How does a protein grip a surface where acidic side chains, which are costly to strip of water, sit beside greasy ones that favor burial? That is the problem posed by this site on the bacterial IS66 family insertion sequence element accessory protein TnpB. The binder is a nanobody. All structures and outcomes here come from model predictions, not from experiments.

Target sequence: MLTCPMHLPIYFCVQPVDFRKSFDGLTGVIASVFETSVLDGHLFLFINKRRDRIKAMWWDKDGLVLFYKRLERGTYEMPRVSDQSTHITLDATQLSMLLGGVSLAAAKQRRKRLAMTR

Starting nanobody: QVQLVESGGGLVQAGGSLRLSCAASGRTFSIYNAGWFRQAPGKERDIVAAISGNSGNTYYADSVKGRFTISRDNAKNTVYLQMNSLKPEDTAVYYCNAVLYNSGTGRRAKSWGQGTQVTVSS

Predicted starting complex, target first:
Amino acid sequence: MLTCPMHLPIYFCVQPVDFRKSFDGLTGVIASVFETSVLDGHLFLFINKRRDRIKAMWWDKDGLVLFYKRLERGTYEMPRVSDQSTHITLDATQLSMLLGGVSLAAAKQRRKRLAMTR
Amino acid sequence: QVQLVESGGGLVQAGGSLRLSCAASGRTFSIYNAGWFRQAPGKERDIVAAISGNSGNTYYADSVKGRFTISRDNAKNTVYLQMNSLKPEDTAVYYCNAVLYNSGTGRRAKSWGQGTQVTVSS
């Protein structure tokens, strides 16, 4: 059973990441941005430019796990950070708020979809 | 200021081997988390391998698995990249990146080396 490492600090990369990156690309981003190694079991969180997708990556015993979620409507609201920050640390509560803080500003597409569904 | 110095690059024929070294200057800083990156002309700097200061766990990019080995010698405060079965597509500038720990101050700092050229001829 896969378990997300919520008991450790969670590292969020503030700059949007190209989601064509997978294990090697994201490991490179982690090694470039953070002082903490992905190999130590921390959860690293990424968001794409459109803010409608997240990836989370962590080391689980003998390999990397990549969690990838696409919002079917809305966008994630970015955490408030200083203009100079490249990353921040979250706890489990702050992560929960981030995952639950979906803005429906892009919901115009969703209203058109609902109008088409009968 | 703490410096990382790469060495061991050069020209080698395909199928050959090279060993890159990355050393931190002085004895007041220990190499902690470390990694090797490479950058070919016109391309992004890509991860090659990494080693954790805590666990000693290692990571290898798919393109180098089975051919390259990262290791650390704490006594020499040095990180190595053993590169075997070299291919022309391995041609790049190789950079060391590390988190350095100062035992006297408790301070950590992330540092890049200046790079060492590896050229693999066919």
């Amino acid at each position: 059973m896969l378990t997300c490492p919520m008991h450790l600090p969670i590292y969020f990369c503030v700059q949007p990441v190209d989601f064509r990156k997978s294990f090697d690309g994201l490991t490179g981003v982690i090694a470039s941005v953070f002082e903490t190694s992905v190999l130590d079991g921390h959860l690293f969180l990424f968001i794409n430019k459109r803010r409608d997708r997240i990836k989370a990556m962590w080391w689980d015993k003998d390999g990397l796990v990549l969690f990838y979620k696409r919002l079917e409507r809305g966008t994630y609201e970015m955490p408030r950070v200083s203009d100079q920050s490249t990353h921040i640390t979250l706890d489990a509560t702050q992560l929960s708020m981030l995952l639950g803080g979906v803005s429906l500003a892009a919901a115009k597409q969703r209203r058109k979809r609902l109008a088409m569904t009968r | 200021q703490v410096q990382l110095v790469e060495s061991g690059g050069g020209l080698v024929q395909a199928g050959g081997s090279l060993r890159l070294s990355c050393a931190a200057s002085g004895r007041t800083f220990s190499i902690y988390n470390a990694g090797w990156f490479r950058q070919a002309p016109g391309k992004e700097r890509d991860i090659v391998a990494a080693i954790s200061g805590n666990s000693g766990n290692t990571y290898y990019a798919d393109s180098v698995k089975g051919r390259f080995t990262i290791s650390r010698d704490n006594a020499k405060n040095t990180v190595y990249l053993q590169m075997n079965s070299l291919k022309p597509e391995d041609t790049a500038v190789y950079y060391c990146n590390a988190v350095l720990y100062n035992s006297g101050t408790g301070r950590r700092a992330k540092s890049w080396g200046q790079g060492t050229q590896v050229t693999v001829s066919s």

Numbering runs sequentially along each chain, not by an antibody scheme. Replacements are always in the binder, and the residues they contact belong to the target. Each variant is built on and compared with the best design so far, the incumbent.

In the binder's CDR1 loop, Asn33 hydrogen-bonds to the backbone of target Glu35 and rests against Ser37, while Asn54 in CDR2 grazes Asp40. Are N33A and N54S likely to hurt the interaction?

Yes, they are predicted to hurt it. Ala33 only brushes Ser37, and Ser54 stays marginal. The lost backbone bond may outweigh new bonds from binder Tyr32 to Asp40 and binder Asn57 to the Leu39 backbone.

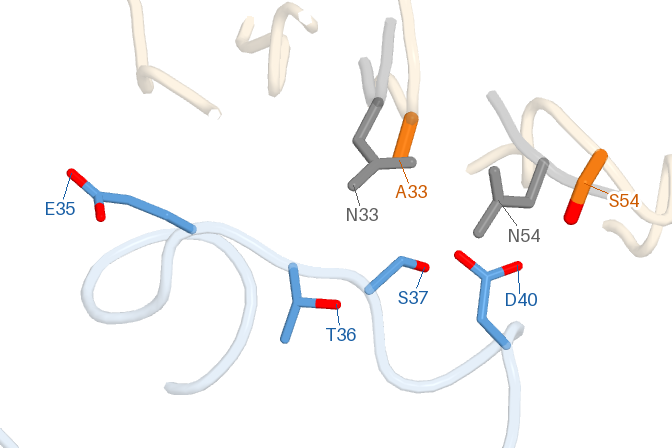
N33A and N54S, with old side chains gray, new ones orange, and target Glu35, Thr36, Ser37 and Asp40 blue. These views use one predicted model apiece and draw its polar contacts as dashes; a bond that most other predictions lack is treated as absent in the text.

Binder Tyr59 in CDR2 hydrogen-bonds to Asp24 and lies against Thr27, Leu39 and Leu64. Lys110 in CDR3 bonds to the backbone of Ala31 and Phe34. Suppose someone swaps in Y59T and K110F. Is that an upgrade?

No, it is a large predicted downgrade, with no reliable placement on the target. Threonine probably covers less surface, and phenylalanine cannot make lysine's side-chain bonds, so either could be responsible.

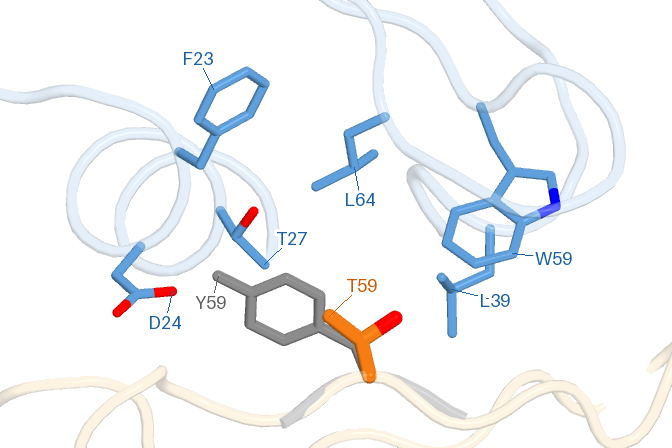
Y59T laid onto the earlier pose, near target Asp24, Thr27, Leu39 and Leu64.

Binder Ser52 in CDR2 touches Leu39 and hydrogen-bonds to Asp40, while Arg108 in CDR3 hardly reaches Glu35. If we introduce S52N and R108N, does binding go down?

Yes, predicted binding drops sharply, and no convincing complex emerges. Asparagine may be too long for serine's niche, although the two replacements are not tested separately.

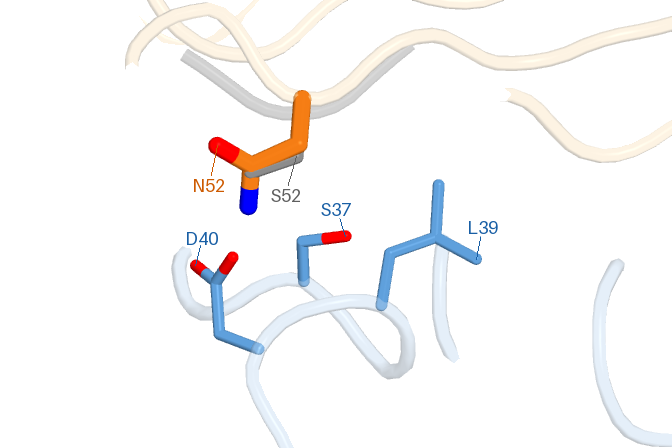
S52N laid onto the earlier pose, near target Ser37, Leu39 and Asp40.

Y59I replaces the binder ring whose hydroxyl can bond to Asp24, and R108K alters the side chain skimming Glu35. Is this pair likely to harm the interaction?

No, the predicted interaction stays about the same, and the incumbent remains. Ile59 gives up Asp24 but contacts target Thr27, Leu39, Trp59 and Leu64, while Lys108 remains peripheral. This suggests that nonpolar contact matters more at binder position 59 than the hydroxyl does.

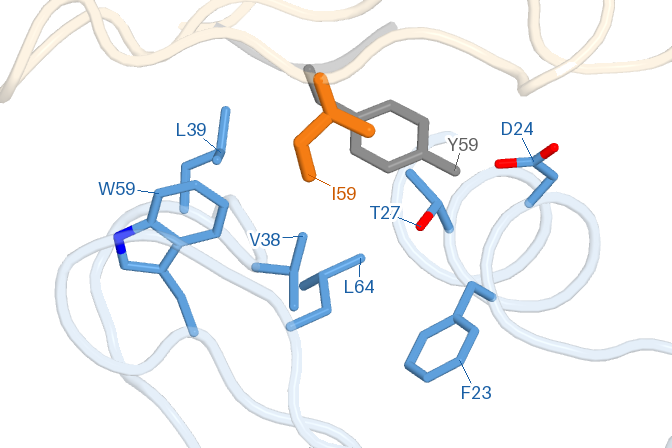
Y59I among target Asp24, Thr27, Leu39, Trp59 and Leu64.

Binder Asn57 in CDR2 leans on Leu39, which binder Tyr59 also covers. Would N57I with Y59W be an upgrade?

No, the model predicts a severe downgrade and cannot place the binder with confidence. Added hydrophobicity is evidently not enough: tryptophan may be too bulky, or isoleucine may fit poorly where asparagine sits.

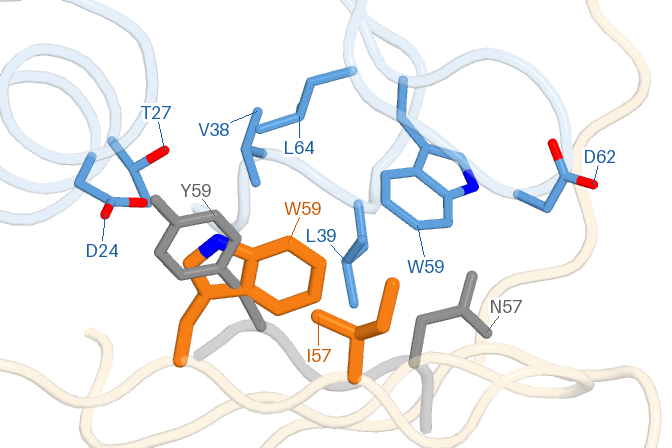
Y59W and N57I with target Asp24, Thr27, Leu39, Trp59 and Leu64.

In CDR3, Val99 rests against target Glu35, and Lys110 bonds to the backbone of Ala31 and Phe34. With V99R and K110R, does binding go down?

Yes, it is predicted to drop, although both arginines form salt bridges with Glu35. Arg99 takes over the Ala31 and Phe34 backbone bonds, and Arg110 bonds to the backbone of Ser32 and Val33. The contacts do not explain the loss, though crowding and desolvating two large cations may be costly.

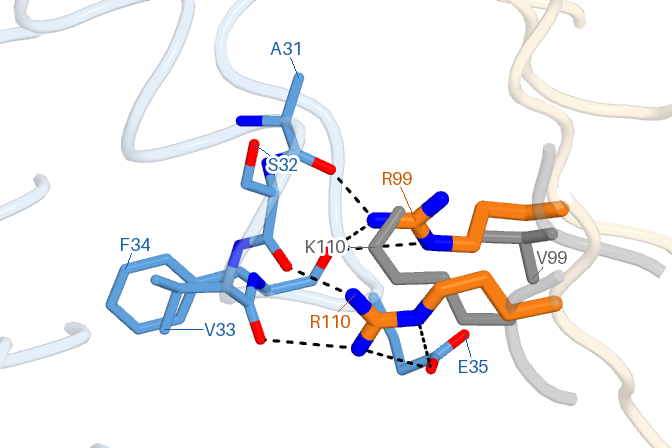
K110R and V99R beside target Ala31 through Glu35.

Binder Asn54 and Arg108 make only glancing contact with Asp40 and Glu35, respectively. Are N54H and R108V likely to hurt?

Yes, badly, according to the prediction, which yields no dependable binding geometry. Such faint starting contacts offer no explanation, though a change in loop shape is possible.

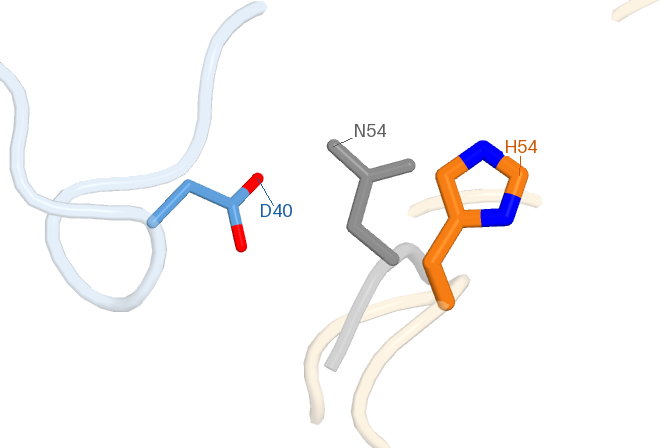
N54H laid onto the earlier pose, near target Asp40.

Suppose N54S changes the binder residue at the edge of Asp40, and K110S shortens the one bonded to Ala31 and Phe34. Is that an upgrade?

No, it is a steep computed downgrade, and the binder's position becomes uncertain. Serine probably cannot span the distance to the backbone that lysine reaches, though N54S may contribute.

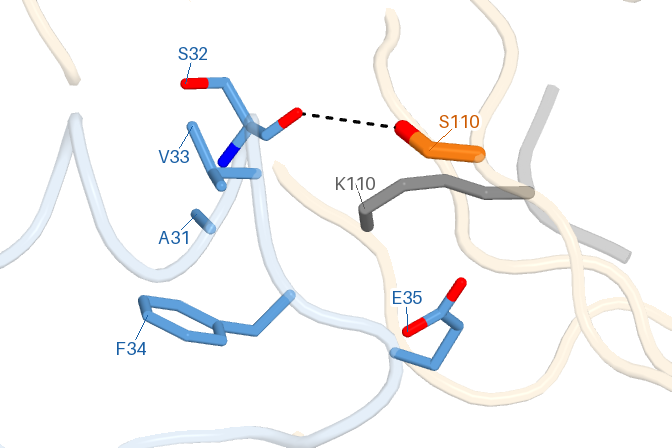
K110S beside target Ala31 through Glu35.

Binder Ile51 in CDR2 scarcely meets Leu39, and Arg108 scarcely meets Glu35. If we introduce I51L and R108S, does binding go down?

No, predicted binding goes up, and this variant becomes the incumbent, carrying both replacements forward. Ser108 hydrogen-bonds to Glu35, and binder Asn57 gains a bond to the Leu39 backbone. Leu51 still makes little contact, so any benefit from it is probably indirect, perhaps through the seating of CDR2.

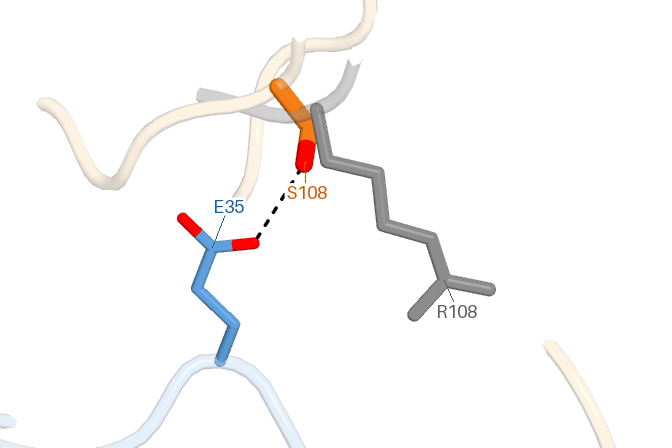
R108S beside target Glu35.

Binder Ser52 still bonds to Asp40, and Tyr59 still spans Asp24, Thr27, Leu39 and Leu64. Are S52K and Y59D likely to damage the interaction?

Yes, the predicted damage is large, and the binder docks differently. Lys52 lies against target Trp59 and bonds to its backbone, while Asp59 meets Gly63 and bonds to the Leu64 backbone. Plausibly, lysine outgrows serine's niche and aspartate is unwelcome near Asp24 and the leucines.

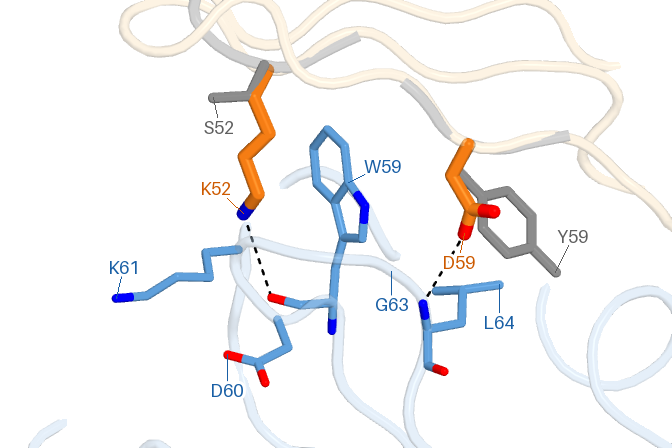
Y59D and S52K, with the old binder laid onto the new pose, near target Trp59, Gly63 and Leu64.

Binder Leu51 only brushes Leu39, whereas Ser52 presses against it and bonds to Asp40. Would swapping in L51S and S52A be an upgrade?

No, it is a major predicted downgrade. Ala52 keeps the Leu39 contact but has no hydroxyl for Asp40, and binder Asn54 also loses its contact with that aspartate. The missing bond is a likely cause, though Ser51, still barely in contact, may also support the loop less well.

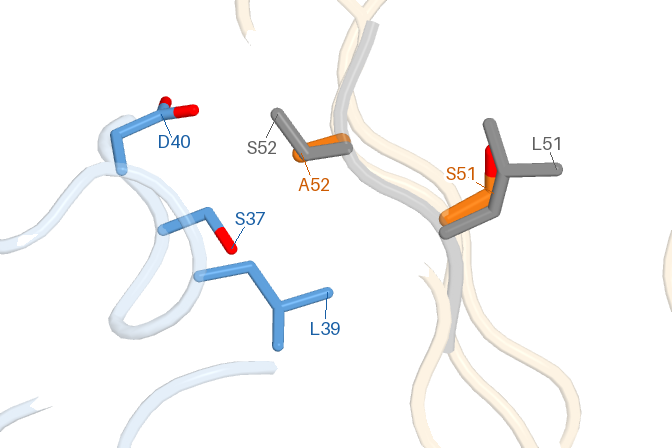
S52A and L51S with target Ser37, Leu39 and Asp40.

Binder Asn57 now bonds to the Leu39 backbone and touches target Trp59, next to the patch under binder Tyr59. With N57K and Y59D, does binding fall?

Yes, it falls steeply in the model, leaving no trustworthy arrangement. Both variants with Y59D fare poorly, consistent with a penalty for burying a carboxylate near Asp24, but neither isolates it.

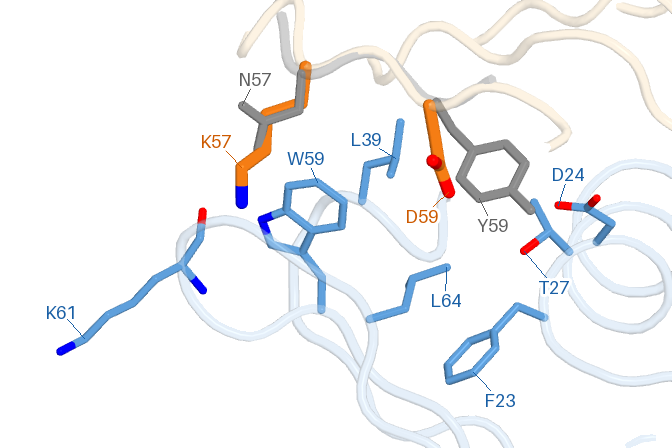
Y59D and N57K laid onto the earlier pose, near target Asp24, Leu39, Trp59 and Leu64.

N57S shortens the binder residue bonded to the Leu39 backbone, and S108R restores arginine where serine bonds to Glu35. Is that likely to hurt?

Yes, weaker binding is predicted. Ser57 merely touches Leu39, Arg108 hardly reaches Glu35, and binder Ser55 loses a bond to Asp40. The thinner hydrogen-bond network probably accounts for the decline.

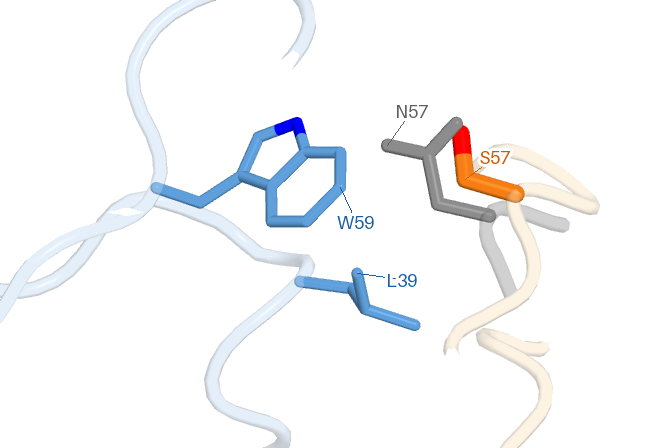
N57S with target Leu39 and Trp59.

Binder Asn33 holds the Glu35 backbone, and Leu51 sits at the fringe of Leu39. Suppose someone makes N33D and L51F. Is that an upgrade?

No, it is a predicted downgrade. Asp33 loses the backbone bond and lies near the negative charge of target Asp40, suggesting repulsion. Phe51 adds no real contact, and binder Ser108 loses its bond to Glu35.

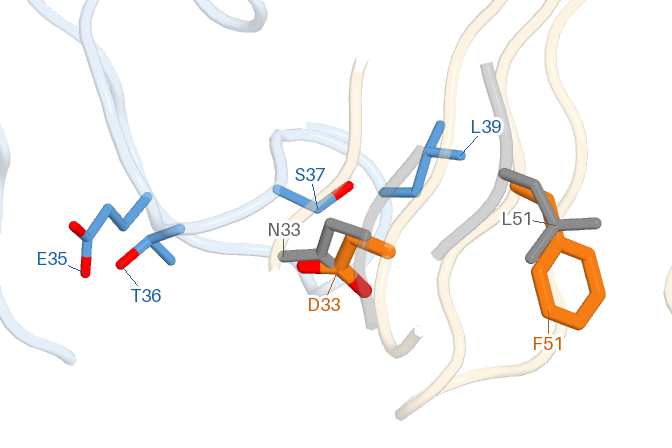
N33D and L51F with target Glu35, Thr36, Ser37 and Leu39.

L51I returns isoleucine to the binder position grazing Leu39, and V99I enlarges the side chain resting on Glu35. Does binding go down?

Yes, computed binding drops a long way. The binder shifts, Ile99 nearly leaves Glu35, and binder Asn33 loses its backbone bond, while framework Phe37 and Ile47 come off target Gly28. Ile51 stays marginal. Small shape changes at either position may unsettle the whole fit.

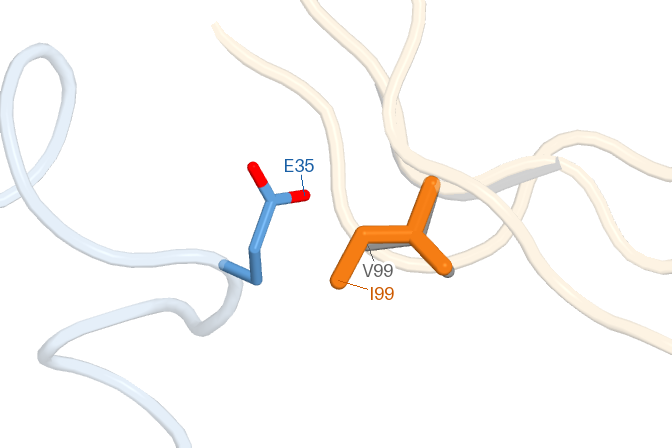
V99I, with the old binder laid onto the new pose, near target Glu35.

Binder Asn33 bonds to the Glu35 backbone, whereas Gly106 in CDR3 has no lasting target contact. Are N33S and G106N likely to hurt?

Yes, the model expects them to hurt greatly. Ser33 only skims Ser37, Asn106 finds no steady partner, and binder Ser108 loses its Glu35 bond. Serine may be too short for the backbone bond, and losing glycine may strain CDR3.

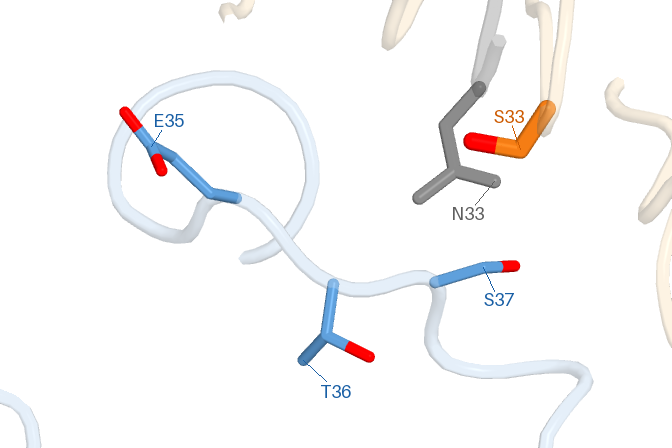
N33S with target Glu35, Thr36 and Ser37.

Suppose L51I, at the margin of target Leu39, is paired with S52T, which adds a methyl group to the serine bonded to Asp40. Would that be an upgrade?

No, the predicted downgrade is large, and no binding mode is credible. Threonine keeps a hydroxyl, but two adjacent beta-branched residues may crowd or distort CDR2.

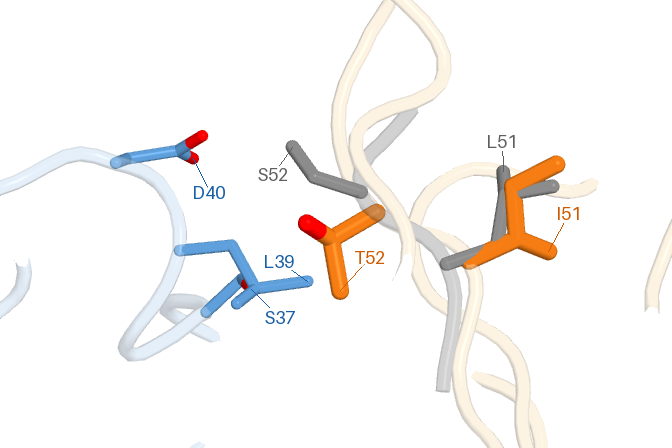
S52T and L51I laid onto the earlier pose, near target Ser37, Leu39 and Asp40.

In CDR2, Ser55 hydrogen-bonds to target Asp40, and Tyr59 to target Asp24. If we introduce S55D and Y59I, does binding go down?

Yes, it is predicted to drop. Asp55 has no steady contact, Ile59 touches target Leu39, Trp59 and Leu64, and the binder shifts, its Asn33 trading Glu35 for Asp40. Since Y59I is tolerated in an earlier variant, repulsion between Asp55 and target Asp40 is the likelier cause.

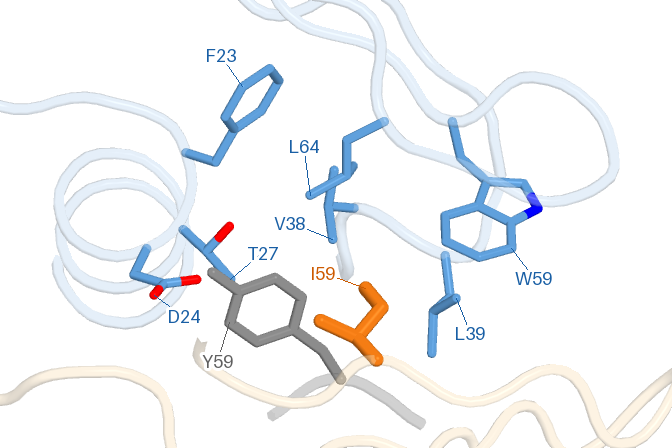
Y59I among target Asp24, Thr27, Leu39, Trp59 and Leu64.

Y59F removes the binder hydroxyl bonded to Asp24, and K110P removes the amine bonded to the Ala31 and Phe34 backbone. Is this likely to hurt the interaction?

No, it is predicted to help, and both replacements enter the new incumbent. Phe59 keeps contact with Asp24, Thr27, Leu39 and Leu64, and Pro110 nestles against Ser32, Val33 and Phe34. Binder Ser55 and Asn97 gain bonds to the backbone of Leu39 and Ala31, respectively, although Ser108 loses its Glu35 bond. Close packing with less polar burial, perhaps with a stiffer CDR3, may explain the gain, but neither replacement can be credited alone.

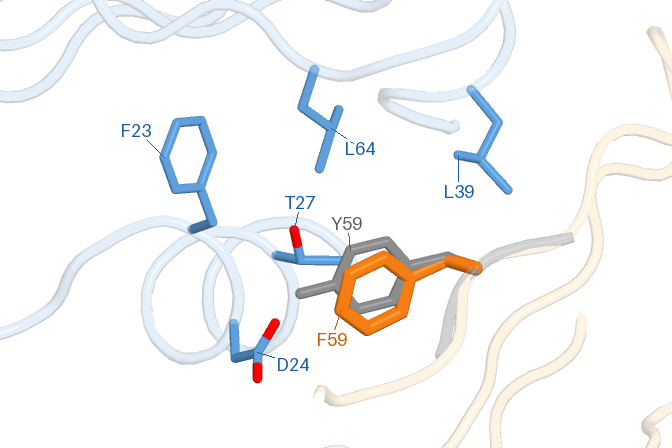
Y59F among target Phe23, Asp24, Thr27, Leu39 and Leu64.

The best design overall carries I51L, Y59F, R108S and K110P. It is predicted to bind better than the start, with a confidently modelled interface.

Final nanobody: QVQLVESGGGLVQAGGSLRLSCAASGRTFSIYNAGWFRQAPGKERDIVAALSGNSGNTFYADSVKGRFTISRDNAKNTVYLQMNSLKPEDTAVYYCNAVLYNSGTGRSAPSWGQGTQVTVSS

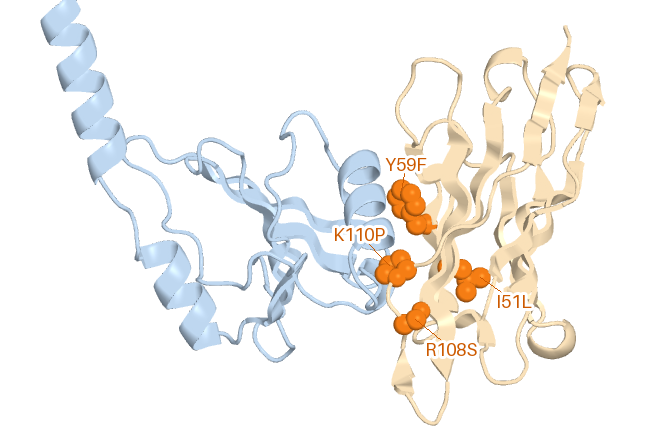
The whole final complex, with the target pale blue, the binder pale orange and side chains that differ from the start as orange spheres.

What, then, does this target want? Because the replacements come in pairs, preferences at single positions are inferences. The predictions favor a nonpolar side chain of moderate size at binder position 59, with phenylalanine covering target Thr27, Leu39 and Leu64 in the best design. They favor small, neutral hydrogen-bonding residues nearby: binder Ser52 and Ser55 for Asp40, Asn57 for the Leu39 backbone, and Asn33 for the Glu35 backbone.

Along the target stretch from Asp24 to Glu35, the favored binder packs framework Phe37, Ile47 and Trp112 together with Val99 and Pro110, while its Glu44 pairs with target Lys21. Binder Leu51 and Ser108 are favored as a pair, despite little direct contact in the final model. The predictions argue against acidic residues at binder positions 33, 55 and 59, anything tried in place of Ser52, and paired arginines at 99 and 110, even when those form salt bridges.